# Side-chain substitutions in a minibinder against a DinB-like protein

The target is a DinB-like domain-containing protein from Paenibacillaceae.

Target sequence: MSNSNEEILNIIDTYKNYWVDYSFSDSSWNCSLSEGKATIAEIIGHLLYWDLNLISSAIPAVANNEGIVFPEFDSFNKTAYEYARSVTKDQLLDEFRNTRNDLSQLLLNSLEIIDKPTTTNGVSHCPYTGTPYSLIYIIQEFIDHDAHHKVQMDAIQSR

Starting binder sequence: SLTPEELAKIVKEEYEKLFKEIEEEAEEEEEISEEDKRFIRRIRLILKFYLRLAKNGVKSAVKSLPKAPKFLANIFRKRKAQ

The two are predicted to dock like this:
Amino acid sequence: MSNSNEEILNIIDTYKNYWVDYSFSDSSWNCSLSEGKATIAEIIGHLLYWDLNLISSAIPAVANNEGIVFPEFDSFNKTAYEYARSVTKDQLLDEFRNTRNDLSQLLLNSLEIIDKPTTTNGVSHCPYTGTPYSLIYIIQEFIDHDAHHKVQMDAIQSR
Amino acid sequence: SLTPEELAKIVKEEYEKLFKEIEEEAEEEEEISEEDKRFIRRIRLILKFYLRLAKNGVKSAVKSLPKAPKFLANIFRKRKAQ
């Protein structure tokens, strides 16, 4: 059963606004849960990089009737962490917020393809849920990913 | 075939050409619009993103490089043109 237009718009709005009211403390910015875990800065860089991948690769691929090719997670995420460490908190947050807004606008300009079945790395259905992949389903997964990292960041900032 | 670094260099040249076109249009209009400022910022960030991925050998990420700026210009600058 496909999503209604109202459900689609609510999903996009939820993702766009997920972090708008979140407070990023200066004292916690470079903190992590434990040694070897991502800092808040690195988590935000990671979220930024995946939003940039959606904008520049995933959405154009679906628009061109191509499957989505996600990069290898470890090397991609390492690159995002390095970037996060190379810029200031203000610069990173500005880029993240602007990119999330740009992604939201791009999704709103892509409504005719947003529920179109696609593949991710050759796979047509999520192996855990059985749901056919689409841009809108991927955004729902990204909301869950944001929620996971919010729990992580809340724990870091409560220390 | 091209290495990720060679591909990134070619695409960087295409991005710089696009930036020059926008600057020339802005000079004719005597100001850069807020939409063009947003577009330039967006494309520069994407270029920086791809160059870093290419440098680190993240090969699958660079396949989209040649198409991304044209696709994004069609969507975001089309809105401006209308």
């Amino acid at each position: 059963m496909s999503n209604s237009n109202e459900e689609i718009l609510n999903i996009i709005d939820t993702y766009k606004n997920y972090w708008v009211d979140y407070s990023f403390s200066d004292s916690s910015w470079n903190c992590s849960l434990s040694e070897g875990k991502a800092t808040i800065a690195e988590i935000i860089g990671h979220l930024l990089y995946w939003d940039l991948n959606l904008i520049s690769s995933a959405i154009p691929a679906v628009a061109n009737n191509e499957g989505i090719v996600f990069p290898e997670f470890d090397s991609f995420n390492k690159t995002a962490y390095e970037y996060a460490r190379s810029v200031t908190k203000d610069q990173l947050l500005d880029e993240f917020r602007n990119t999330r807004n740009d992604l939201s606008q791009l999704l709103l300009n892509s409504l005719e393809i947003i529920d179109k079945p696609t593949t991710t790395n050759g796979v047509s259905h999520c192996p855990y849920t059985g749901t056919p992949y689409s841009l809108i389903y991927i955004i729902q997964e990204f909301i869950d990913h944001d929620a996971h990292h919010k729990v992580q960041m809340d724990a870091i900032q409560s220390r | 075939s091209l290495t990720p670094e060679e591909l990134a260099k070619i695409v960087k040249e295409e991005y710089e050409k696009l930036f020059k076109e926008i600057e020339e249009e802005a000079e004719e209009e005597e100001e850069i619009s807020e939409e063009d400022k947003r577009f330039i910022r967006r494309i520069r960030l994407i270029l920086k993103f791809y160059l870093r991925l290419a440098k680190n050998g993240v090969k699958s990420a660079v396949k989209s490089l040649p198409k991304a700026p044209k696709f994004l210009a069609n969507i975001f600058r089309k809105r401006k043109a209308q």

Every structure and every change in binding described here is a computational prediction rather than a laboratory observation.

## Helix 2, helix 3 and the loop between them

Round 1 makes R42L. On this prediction, the substitution would make binding stronger. In the starting design, R42 sits on the binder's helix 2, where it rests against target D102 and forms a salt bridge with it. Leucine gives up the charge pair, stays against D102 and also reaches target I55. Elsewhere, binder V58 picks up target F76, and binder L72 picks up target L106.

A plausible reading is that nonpolar packing is worth more here than a salt bridge, whose partners must shed water to meet. The R42L design becomes the parent, the best design so far, on which further substitutions are made and against which they are judged.

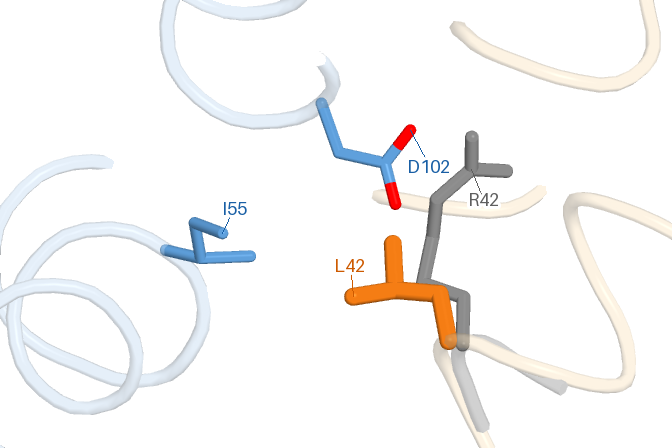
R42L beside target I55 and D102, with the old side chain in gray, the new one in orange and target residues in blue. Only one of the repeated predictions is pictured each time, with dashes for its possible hydrogen bonds; the discussion ignores those that don't recur across predictions.

Round 2 tries K63N, and binding to the target holds steady, per the model. Position 63 lies in the binder's loop between helices 2 and 3. Neither the long, charged lysine nor the shorter, neutral asparagine keeps a lasting contact with the target, so there seems to be little to gain or lose. The parent keeps K63.

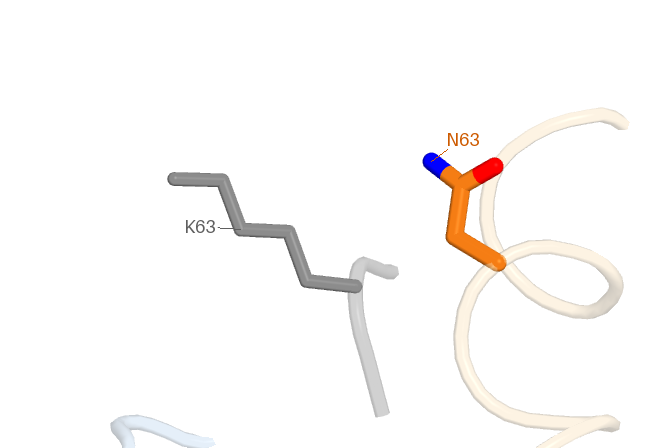
K63N, with the old binder laid onto the new pose and no target residue near enough to draw.

Round 3 edits the binder by F71M, and it is expected to bind the target just as strongly. On helix 3, F71 lies against a nonpolar patch made of target I59, P60, A63 and L106. Methionine retains P60 and A63 but trades the others for target N64. Binder L72 gains target P60 and the backbone of binder I75 forms a hydrogen bond to target N109, while binder F76 leaves target Q105. These gains and losses may cancel, with one large hydrophobic side chain standing in for another. F71 stays.

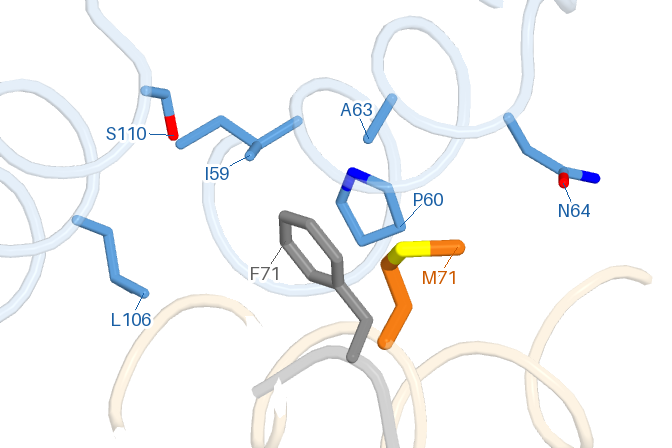
F71M among target I59, P60, A63, N64, L106 and S110.

As for K48R in round 4, the modelled variant binds the target much as the parent does. K48, on helix 2, lies against target Y83, hydrogen-bonds to it and forms a salt bridge with target E95. Arginine loses the packing but preserves both polar interactions, which probably explains why either positive side chain serves. The lysine is retained.

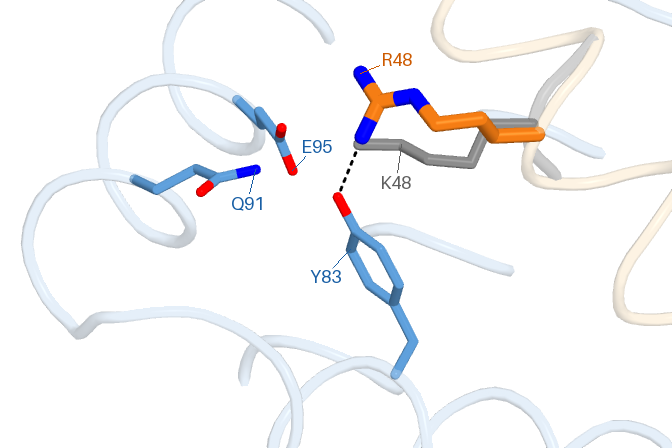
K48R near target Y83, Q91 and E95.

Round 5 makes R79K, after which predicted binding is tentatively unchanged. R79, in the binder's loop beyond helix 3, only grazes target Q105 and N109, and lysine has no persistent contact at all. Such glancing encounters presumably contribute little, and the substitution is not carried forward.

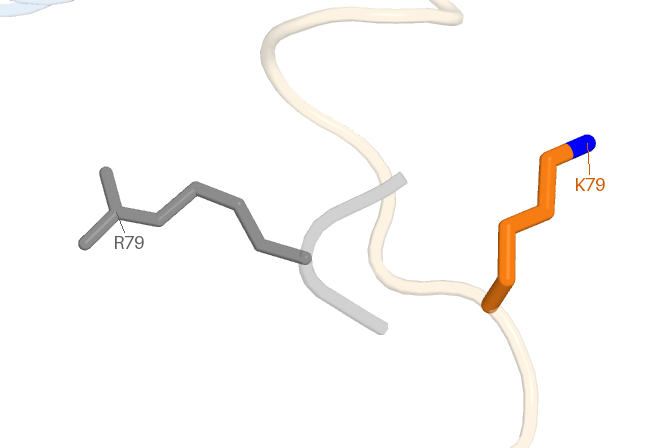
R79K, with the old binder overlaid on the new pose and no target residue within drawing range.

Round 6 brings L65M, which, per the model, probably does not alter affinity for the target. L65 on helix 3 just brushes target S56, and methionine settles against nothing on the target. Exchanging one hydrophobic side chain for another seems to matter little this far toward the margin. The parent still carries R42L alone.

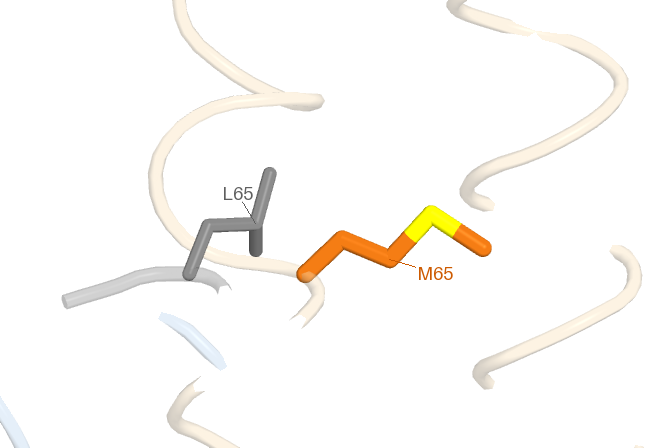
L65M, with the old binder superimposed on the new pose and no target residue close enough to show.

## Along helix 2

Round 7 makes L45W, which on this prediction would weaken binding. Binder L45 fits against target L52 and E95. Tryptophan keeps both and extends to target L48, and binder R79 comes to rest on target N109. However, binder K48, about a helical turn away, loses its hydrogen bond and packing with target Y83 as well as its salt bridge to target E95.

The likely cause is that the bulky indole ring crowds the lysine away from its partners. A larger side chain can touch more of the target and still cost the interface something through its neighbors. L45 stays.

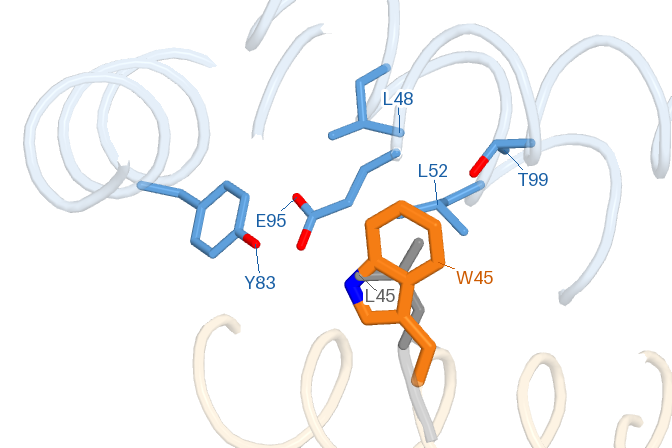
L45W with target L48, L52, Y83, E95 and T99.

Round 8 tries N56A, and modelled binding holds steady. At the far end of helix 2, N56 hydrogen-bonds to target T79 and E82. Alanine's methyl group can make neither bond and only skims T79. Water may satisfy those target groups about as well as the asparagine does, leaving the bonds with little net value. The parent is unchanged.

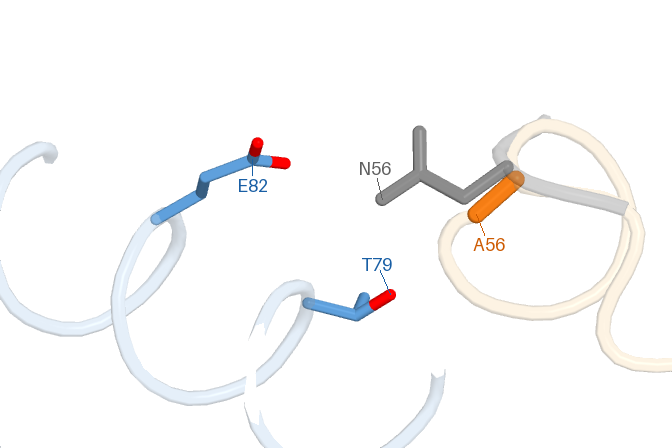
N56A next to target T79 and E82.

With L53D in round 9, the binder is predicted to hold the target about as strongly as before. Binder L53 lies against target F76 and T79, whereas aspartate touches and hydrogen-bonds to target Y49 and T79. The binder also shifts on the target. Its L45 gains target L48 and Y83, its F49 gains target L48 while leaving target N53 and F76, and its K48 loses the hydrogen bond to target Y83.

Putting a charge in place of an interface leucine is often costly. Here the target's hydroxyl groups may offer enough compensation, although the shift makes the local effect hard to separate from the rest. The parent keeps L53.

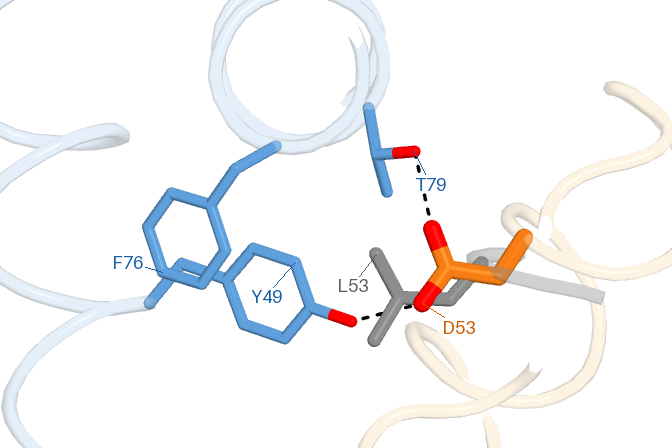
L53D with target Y49, F76 and T79.

As for L42N in round 10, the modelled variant binds the target more loosely. Where leucine sits snugly against target I55 and D102, asparagine makes only faint contact with those residues and with target L52 and T99. Binder V58 loses target F76, and binder L72 loses target I55 and L106, so the packing gained in round 1 disappears.

Asparagine is close to leucine in size, and both are uncharged. This suggests that leucine's advantage comes from its nonpolar surface, and that simply removing the arginine is not enough. L42 remains.

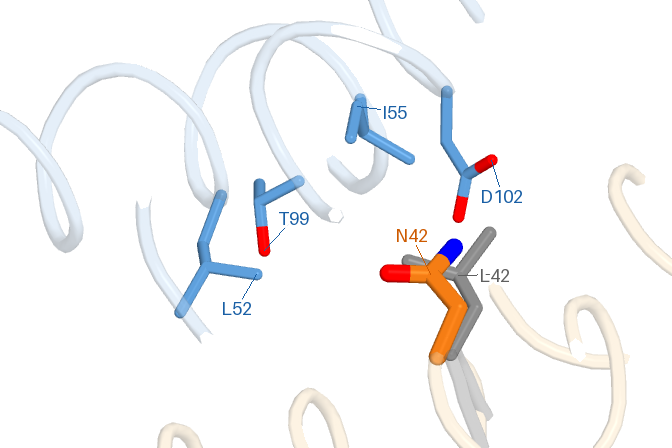
L42N among target L52, I55, T99 and D102.

After R41Q in round 11, computed binding is tentatively unchanged. Although it adjoins position 42 in the binder, R41 has only a passing contact with target N98, and glutamine has no stable one. Its charge appears to do little for the interface, and the substitution is set aside.

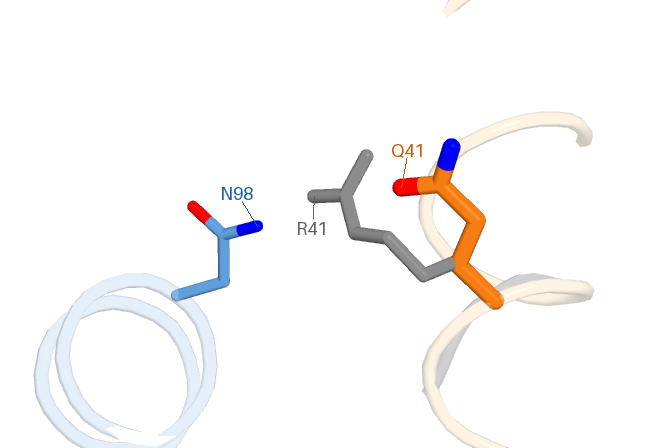
R41Q near target N98.

Round 12 makes N56K, which, per the model, probably leaves affinity where it is. Asparagine's hydrogen bonds to target T79 and E82 give way to packing against T79 and a salt bridge with E82. The opposite charges look well matched, yet asparagine, alanine and lysine all fare alike at this position. The simplest inference is that its interactions are worth little in competition with water. N56 stays.

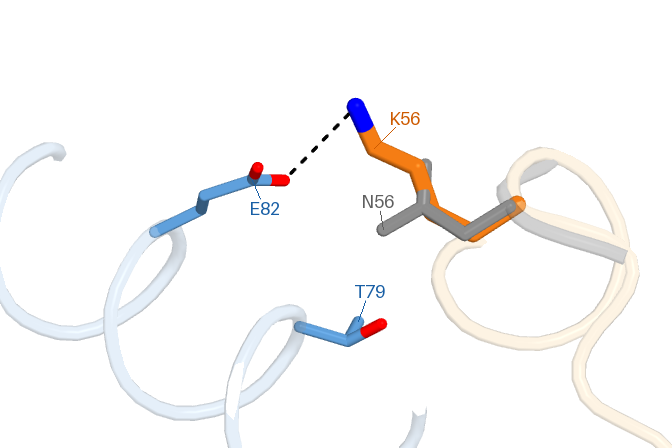
N56K beside target T79 and E82.

Round 13 makes R38V, and on this prediction binding would be no different. Binder R38 forms a salt bridge with target D102 and a hydrogen bond with target Q105. Valine loses both and scarcely reaches D102. As in round 1, a salt bridge to this aspartate appears dispensable, but here no new packing takes its place, which may be why nothing is gained. The parent keeps R38.

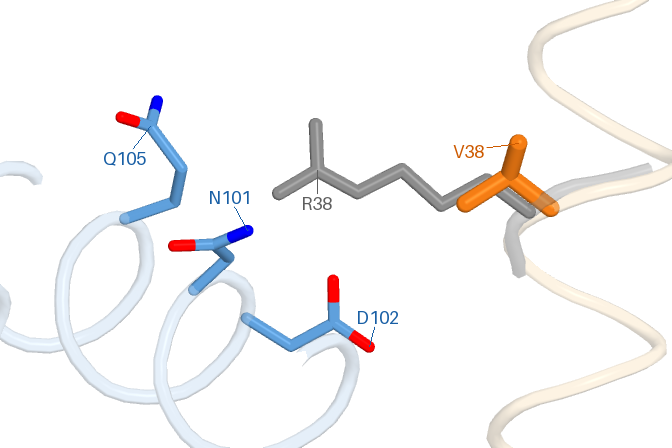
R38V with target N101, D102 and Q105.

Round 14 tries R52V, and binding to the target rises, per the model. Binder R52 leans on target Y83 and hydrogen-bonds to target S86. Valine gives up both and sits against target Y49 instead. A turn along the helix, binder N56 exchanges its hydrogen bond to target T79 for packing against the same residue.

A compact nonpolar side chain may suit the tyrosine's aromatic surface, and it has less flexibility to lose on binding than arginine. With only valine tried, the effects of size, shape and charge cannot be told apart. R52V joins R42L in the new parent.

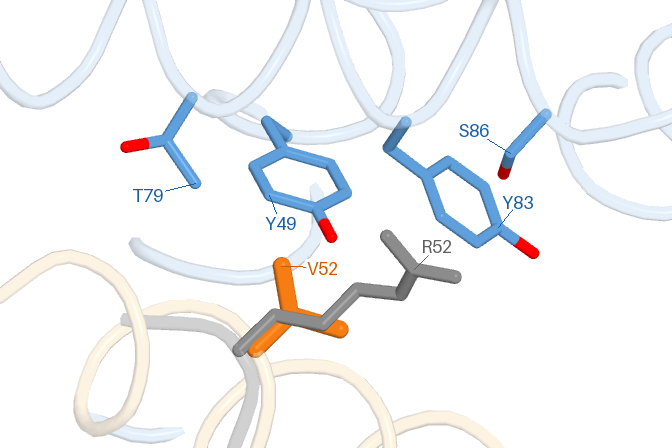
R52V among target Y49, T79, Y83 and S86.

## The connecting loop and the middle of the interface

Round 15 edits this parent by S64K, and the result is expected to bind the target less strongly. In the starting design, binder S64 hydrogen-bonds to target S57, but in the current parent this loop residue has other partners. It hydrogen-bonds to the backbone of target A61, nestles against target N64 and uses its own backbone to hydrogen-bond to target E66.

Lysine replaces all of that with a salt bridge to E66. Binder K67 also pairs with that glutamate, and binder A68 moves from target P60 to target S56. Serine's small size probably lets the loop lie close to the target, and the new charge pairs do not seem to repay the loss of that fit. S64 stays.

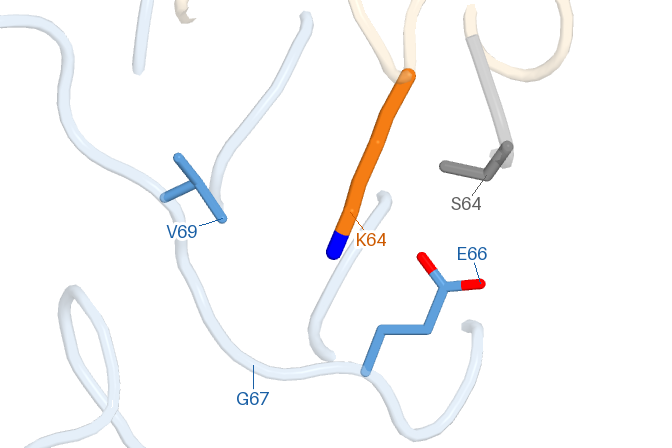
S64K near target E66, G67 and V69, with the old binder laid onto the new pose.

As for Y50F in round 16, the predicted grip on the target is looser. Y50, on helix 2, both lies against target S56 and hydrogen-bonds to it. Phenylalanine lacks only the hydroxyl, so it keeps the packing and loses the bond. Farther off, binder S64 loses its hydrogen bonds to target A61 and E66, and binder A68 leaves target P60.

The hydroxyl therefore seems to matter, perhaps both for its own bond and for keeping the loop and helix 3 seated. Compare N56A, where hydrogen bonds vanish at no evident cost: a bond's value depends on its surroundings. The parent keeps Y50.

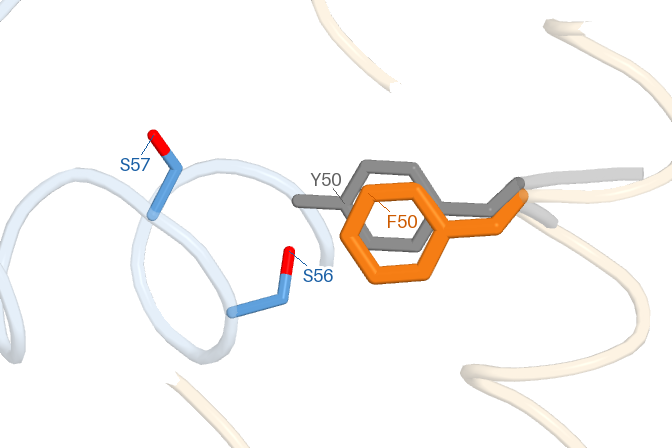
Y50F beside target S56 and S57.

## The interface as a whole

The best design overall carries R42L/R52V. It is predicted to bind far better than the starting design, and its interface is modelled with confidence.

Final binder sequence: SLTPEELAKIVKEEYEKLFKEIEEEAEEEEEISEEDKRFIRLIRLILKFYLVLAKNGVKSAVKSLPKAPKFLANIFRKRKAQ

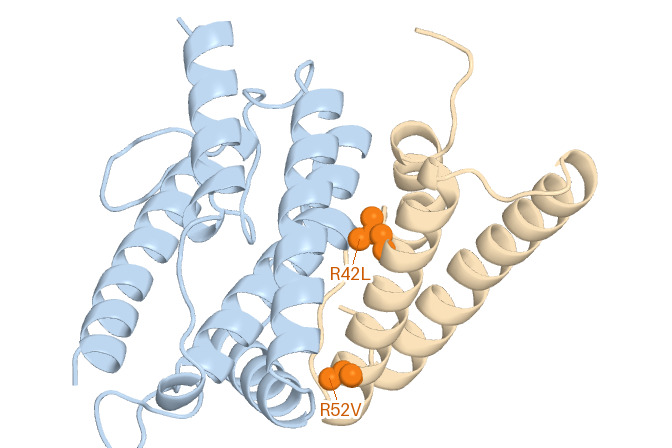
The final complex, with the target in pale blue, the binder in pale orange and the side chains changed by R42L/R52V as orange spheres.

The predictions favor a largely nonpolar face on the binder's helix 2. Leucine at 42 meets target I55 and D102, leucine at 45 meets target L52 and E95, and valine at 52 meets target Y49. Binder F49 lies against target Y49, L52, N53 and F76, though it is never varied. On helix 3, binder F71, L72, I75 and F76 all gather around target L106. Of these only position 71 is tested, and it accepts methionine about as well as phenylalanine.

Among the binder's polar residues, the predictions favor tyrosine at 50, with its hydroxyl on target S56, and a small serine at 64, close to target A61, N64 and E66. Either lysine or arginine at 48 can engage target Y83 and E95. Binder positions 38, 41, 53, 56, 63, 65 and 79 tolerate the substitutions tried, without a predicted gain.

The substitutions to avoid, by these predictions, are a polar or positively charged residue at 42, tryptophan's bulk at 45, loss of the hydroxyl at 50, arginine at 52 and lysine at 64. Added salt bridges bring no computed benefit where they are tried. What the predictions favor on this target is nonpolar side chains of modest size along helix 2, with the hydrogen bonds of binder Y50 and S64 left intact.